The starting design was an antibody Fv set against bacterial phosphoribosyl-ATP pyrophosphatase, lying across several helices and a loop. All structures and outcomes here are computed, and none rests on a binding measurement. Residues are numbered sequentially along each chain.

Target sequence: MTLLHDLEQTILSRKGTDPDTSWTAKLLSKGPEKCAEKFGEEAIEAIIEAVKDDKAKLASEGADVLYHFLVMLAARDVALDDVLTVLAERQGLSGLAEKAARPKG

Starting design: VH: EVKLLESGGGLVQPGGSLKLSCAASGFTGKYVYMNWVRQAPGKGLEWIGEISNIDGEINYTPSLKDKFIISRDNAKNTLYLQMIKVRSEDTALYYCVRLLMFTEQFDSWGQGTLVTVSA VL: QAVVTQESALTTSPGETVTLTCRSSTGAITTGNYVNWVQEKPDHLFTGLIGGTSLRVPGVPARFSGSLIGDKAALTITGAQTEDEAIYFCALRYSKTWVFGGGTKLTVL

The predicted pose of the binder on its target:
Amino acid sequence: MTLLHDLEQTILSRKGTDPDTSWTAKLLSKGPEKCAEKFGEEAIEAIIEAVKDDKAKLASEGADVLYHFLVMLAARDVALDDVLTVLAERQGLSGLAEKAARPKG
Amino acid sequence: EVKLLESGGGLVQPGGSLKLSCAASGFTGKYVYMNWVRQAPGKGLEWIGEISNIDGEINYTPSLKDKFIISRDNAKNTLYLQMIKVRSEDTALYYCVRLLMFTEQFDSWGQGTLVTVSA
Amino acid sequence: QAVVTQESALTTSPGETVTLTCRSSTGAITTGNYVNWVQEKPDHLFTGLIGGTSLRVPGVPARFSGSLIGDKAALTITGAQTEDEAIYFCALRYSKTWVFGGGTKLTVL
């Protein structure tokens, strides 16, 4: 499991839980439109830091972008692996991804 | 490197007031709660409260709500705990603690500052 | 307010697996309680070990693991070492508050 898969599992475990208990639970409870809005806000912060060429701050904003990207996906029941499958296809790896995904038998 | 450094502890008389500080360094991310936790001599840990770095929402242990005021100075990256009308049972080490919002982990602890309430 | 209960003391030996438990007065502990485990060493040196039930804080040795077992939360130390002698606290989230357990003194002989 990668760091992003671990974070995705954490986010998924907060879906439908008491919004008063955590930031993630609260964010998910506000619905997919608000989750997407927060992703957009963080993306703009990352763009600002990229233009400034502040490597440490860009890495920090990048982490926030990845978190909110995963929250946005979770709010619409899209798995990280769904995205990675598309990314693999765009890199010419569709045969390997398709083969690995086949049912046993 | 995350560092949390508490200060402002010392000897205080019953009924007095004291303001503790926690200087935070080594992180600038906003997705944290900053917490105060105390440990009386020979006792366990007691959570006092938290403040959100995102919107400043403050939550307390209900029984401690009237004894403490948590605040934050964003410009100084400093967390505060105002102690009100202290009593002998408030004698404790007071810790500043970071909670990560992404994972709900108490990941970084300060060294503590000692408050002694005595005549 | 909820009461969080831990064993007061446990003894183990180097190389053994030991499990510390944490129980809530309100019922079964779930992932919604975001269980944390914290280690206290002399002199009042606190280190976060686990949060969100099972997520190790970066830098914490892999021998420490968090889980839910039955109605309780558990901290398992697989292959205890002499430096693991410490007091271990659990903490549980209830709505907008955290409650710490009384702590377990682990002795490694």

VH Y31 lay against target W23, E42, D64 and H68, hydrogen bonding to E42 and H68. VH I54 and M101 also leaned on W23, and VH F102 on target Y67. Salt bridges joined VH K30, E57 and E104 to target E42, K26 and R14, respectively. VL Y34, R93 and K96 held the target loop from D20 to S22. This design was the first reference.

## Mutant 1

With VH K30->N, I54->Y, M101->G and E104->W, predicted binding was far weaker. No reliable binding mode emerged. The mutations removed the charges paired with target E42 and R14 and altered the hydrophobic cover of target W23, so the blame could not be apportioned.

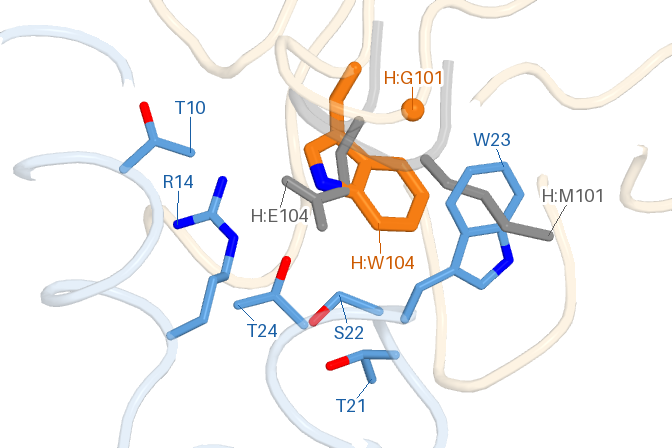
VH E104->W and M101->G near target R14, S22 and W23, with old side chains gray, new ones orange and target residues blue. Throughout, dashed lines are the polar contacts of just the one model drawn; the text counts only contacts that most of the models share.

## Mutant 2

Combining VH K30->H and E104->N with VL R93->Q and K96->H gave a design expected to be a much weaker binder. The new VL residues kept their predecessors' contacts. VH H30, however, let go of target E42, and VH N104 offered target R14 only a neutral hydrogen bond, making the lost salt bridges a likely cause.

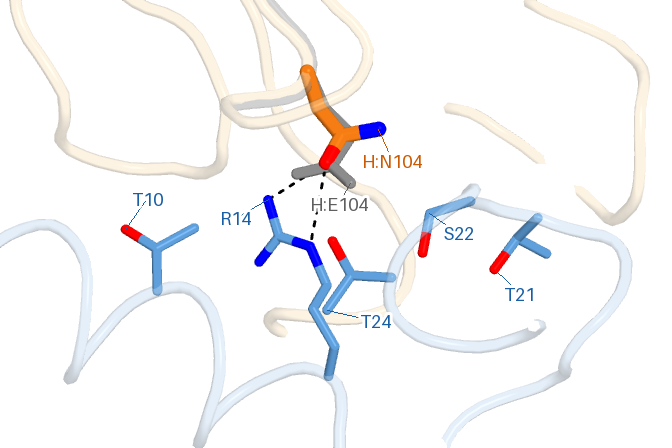
VH E104->N beside target R14, T21 and S22.

## Mutant 3

The mutant carrying VH I54->N and F102->S with VL G32->K and G52->D was predicted to bind far worse. VL D52 gained a salt bridge to target R14, while VH E104 lost hold of target S22. VH N54 and S102 still touched target W23 and Y67, but polar side chains probably covered those rings poorly.

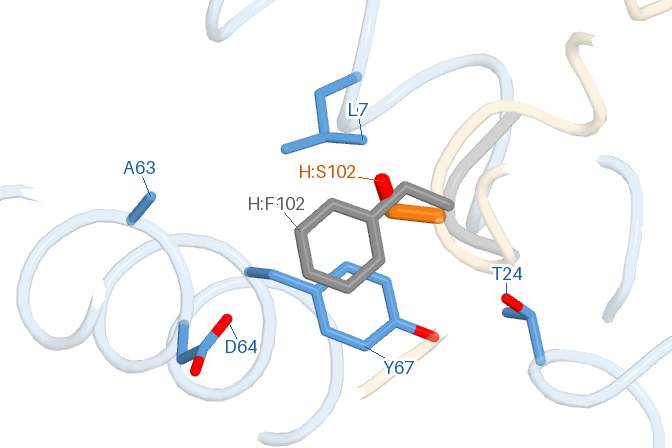
VH F102->S near target L7, D64 and Y67.

## Mutant 4

VH Y31->M and E104->T left predicted binding much weaker. Methionine still rested on target W23 and H68 but could not replace the tyrosine's hydrogen bonds. Threonine reduced the salt bridge with target R14 to a hydrogen bond and released S22. Either loss could have mattered.

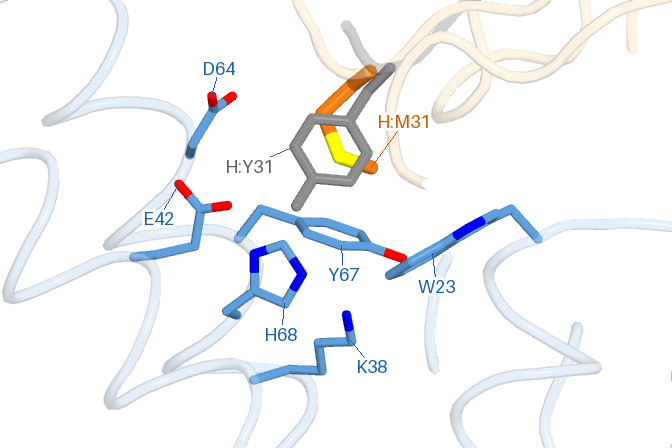
VH Y31->M among target W23, E42, Y67 and H68.

## Mutant 5

After VH Y31->H and I54->M, predicted binding was essentially unchanged. Histidine hydrogen bonded to target D64 and H68 and lay against Y67, while methionine maintained the contact with target W23. Another polar aromatic ring could apparently stand in for tyrosine, but the reference was kept.

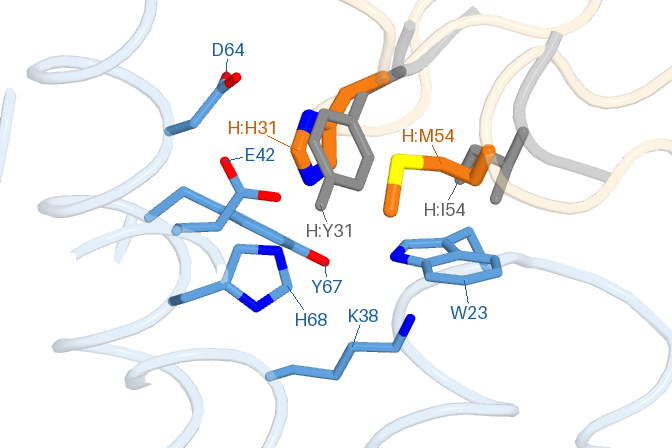
VH Y31->H and I54->M around target W23, D64, Y67 and H68.

## Mutant 6

VH K30->N, M101->W and T103->Y, together with VL R93->N, were predicted to make binding far worse. The complex could not be modelled with confidence. Losing the charge facing target E42 or crowding target W23 might have contributed, but no mutation could be judged separately.

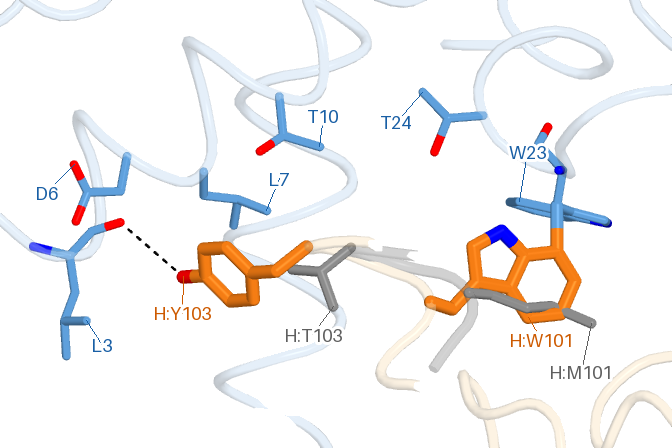
VH T103->Y and M101->W near target L7, T10 and W23.

## Mutant 7

A much weaker binder was expected from VH Y31->R, E57->G and F102->L plus VL R93->W. The placement of the Fv became uncertain. Gone were the aromatic rings facing target H68 and Y67 and the acid paired with target K26, any of which might have helped position it.

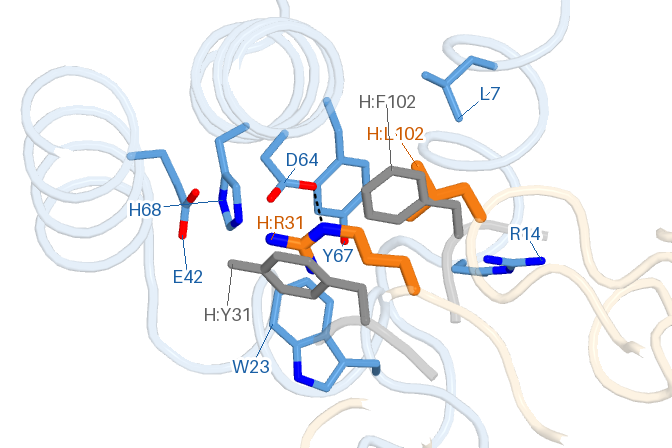
VH Y31->R and F102->L near target D64, Y67 and H68.

## Mutant 8

VH F102->Y with VL R93->S was predicted to bind about as well as the reference. Tyrosine stayed on target Y67 and added a hydrogen bond to D64, and serine still bonded to target T21. Losses elsewhere, including the bond from VH Y31 to target H68, may have offset the gain. Neither mutation was retained.

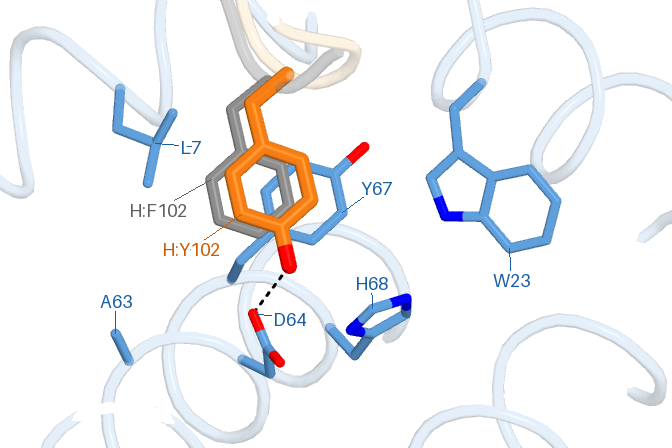
VH F102->Y beside target D64 and Y67.

## Mutant 9

With VH E57->V and T103->Y, predicted binding was stronger. The threonine had only grazed target T10 and R14, whereas the larger tyrosine reached target L7, as did neighbouring VH F102. This hydrophobic contact plausibly outweighed the salt bridge to target K26 that valine gave up. Both mutations entered the new reference.

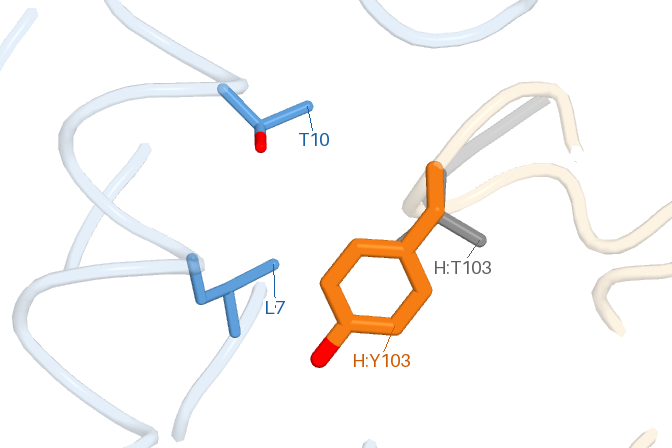
VH T103->Y beside target L7 and T10.

## Mutant 10

Adding VH G29->T and D55->M produced a design predicted to bind much worse. No dependable complex resulted. The original residues had only brushed the target, at S60 and at W23 and K26 respectively, so contacts did not explain the drop. Replacing glycine may have strained CDR-H1.

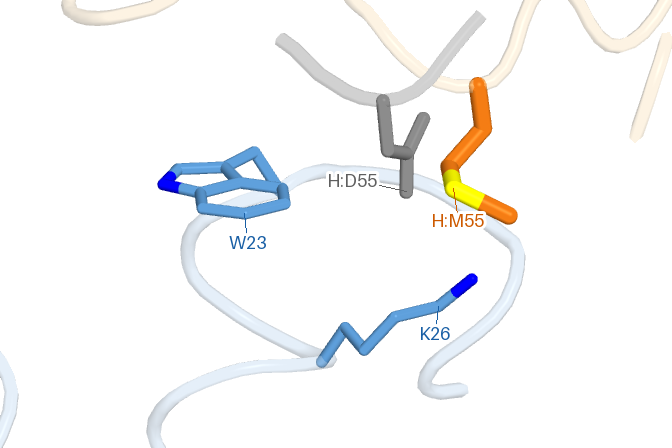
VH D55->M near target W23 and K26.

## Mutant 11

For VH I54->V, D55->F and E104->F with VL S95->Y, predicted binding was far weaker. The modelling failed to settle on an arrangement. Phenylalanine could not supply the charge that VH E104 had presented to target R14, and the added rings may have crowded the interface.

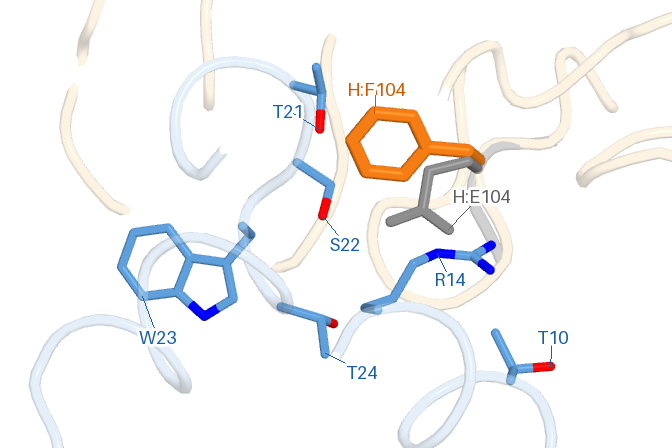
VH E104->F, laid onto the reference's pose, near target R14 and S22.

## Mutant 12

VH S52->A, V57->E and L99->F, with VL K96->R, yielded an expected stronger binder. The restored glutamate regained target K26, and arginine formed a salt bridge with target D20, which lysine had merely touched. VH Y103 also reached target L3. The charge pairs offered a likely explanation, although VH A52 and F99, without lasting target contacts, could have acted indirectly. This mutant became the reference.

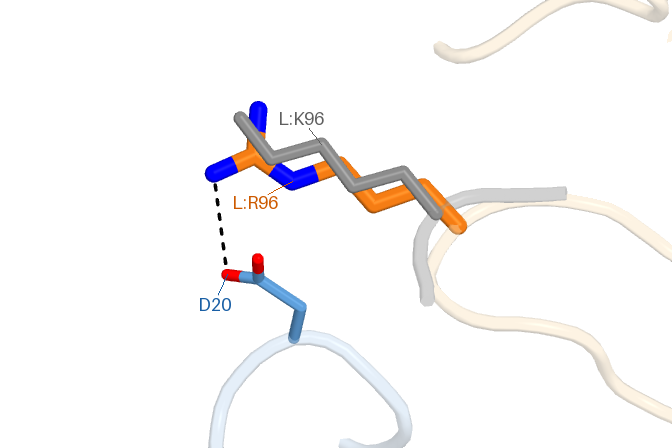
VL K96->R beside target D20.

## Mutant 13

The set of VH K30->G and Y33->Q with VL R93->K and S95->A was predicted to bind worse. The VL replacements preserved their contacts, and VH Y33 had been marginal to the interface. In the reference, though, VH K30 paired with target E42, E45, E61 and D64. Glycine abandoned that acidic cluster, probably the main cost.

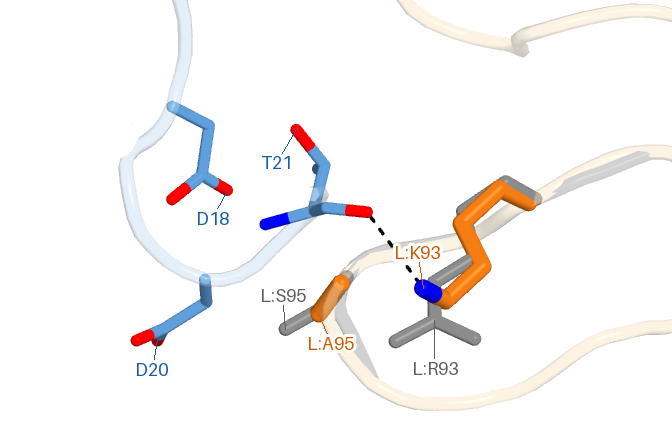
VL R93->K and S95->A near target D18, D20 and T21.

## Mutant 14

VH Y31->Q alone made predicted binding far weaker. The Fv no longer had a convincing position. Glutamine can hydrogen bond but lacks the flat ring that had lain against target W23 and H68. Together with the tolerated histidine, this suggested a need for both aromatic shape and polarity.

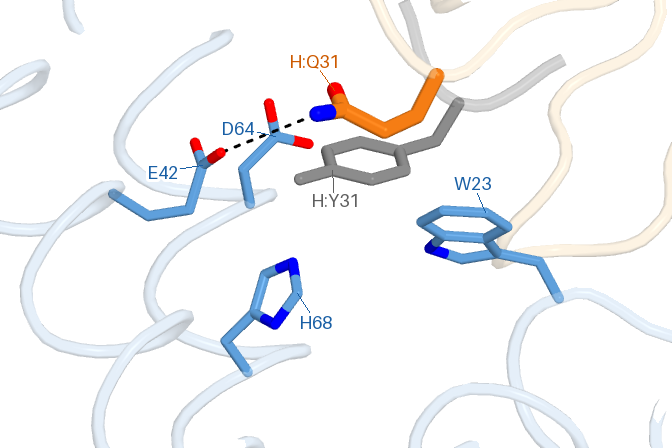
VH Y31->Q among target W23, E42, D64 and H68.

## Mutant 15

The single mutation VL Y34->V was predicted to improve binding. Valine kept contact with target R14 but surrendered the tyrosine's hydrogen bonds to R14, T21 and S22. Meanwhile VH E104 regained target S22, VL S95 bonded to target D20, and VH D55 settled against target W23. The smaller side chain perhaps let its neighbours fit better, and it was kept.

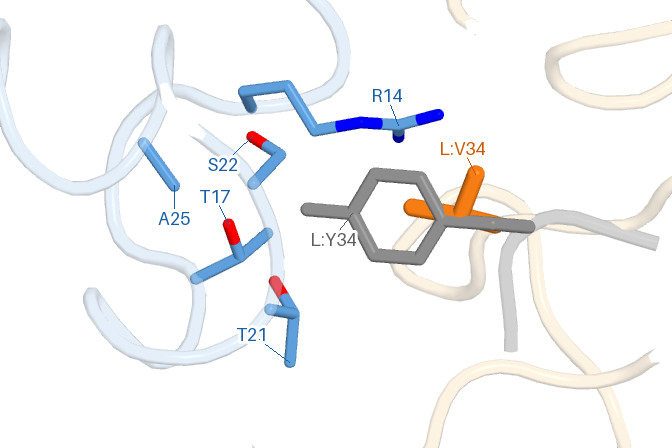
VL Y34->V near target R14, T21 and S22.

## The final design and the target's preferences

Mutant 15 was the best overall, with a confidently modelled interface and far stronger predicted binding than the start. It carried VH S52->A, L99->F and T103->Y, and VL Y34->V and K96->R.

Final design: VH: EVKLLESGGGLVQPGGSLKLSCAASGFTGKYVYMNWVRQAPGKGLEWIGEIANIDGEINYTPSLKDKFIISRDNAKNTLYLQMIKVRSEDTALYYCVRFLMFYEQFDSWGQGTLVTVSA VL: QAVVTQESALTTSPGETVTLTCRSSTGAITTGNVVNWVQEKPDHLFTGLIGGTSLRVPGVPARFSGSLIGDKAALTITGAQTEDEAIYFCALRYSRTWVFGGGTKLTVL

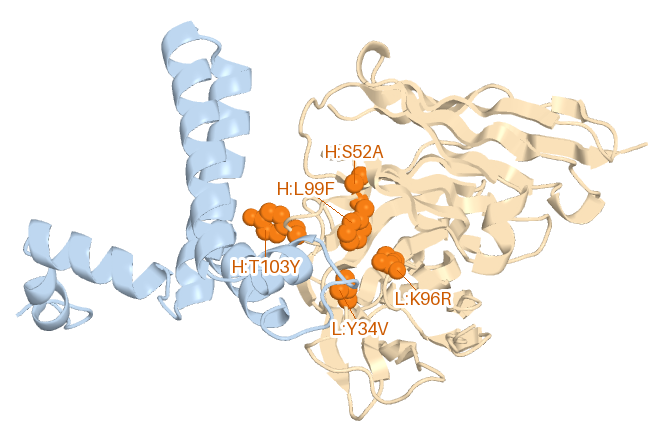
The final complex, with the target pale blue, the binder pale orange and side chains that differ from the start as orange spheres.

The predictions favored a hydrogen-bonding aromatic residue at VH 31, facing target D64 and H68, and hydrophobic cover for target W23 from VH 54 and 101. They also favored aromatic rings at VH 102 and 103, against target Y67 and the helix bearing L3 and L7. Valine suited VL 34 better than tyrosine, while VL 93 appeared tolerant.

Around this core, the favored designs matched the target's charges: VH K30 with E42 and E45, VH E104 with R14, VL R96 with D20 and, less critically, VH E57 with K26. The predictions argued against removing the ring at VH 31 or the charges at VH 30 and 104, although those charges were only ever changed alongside other residues.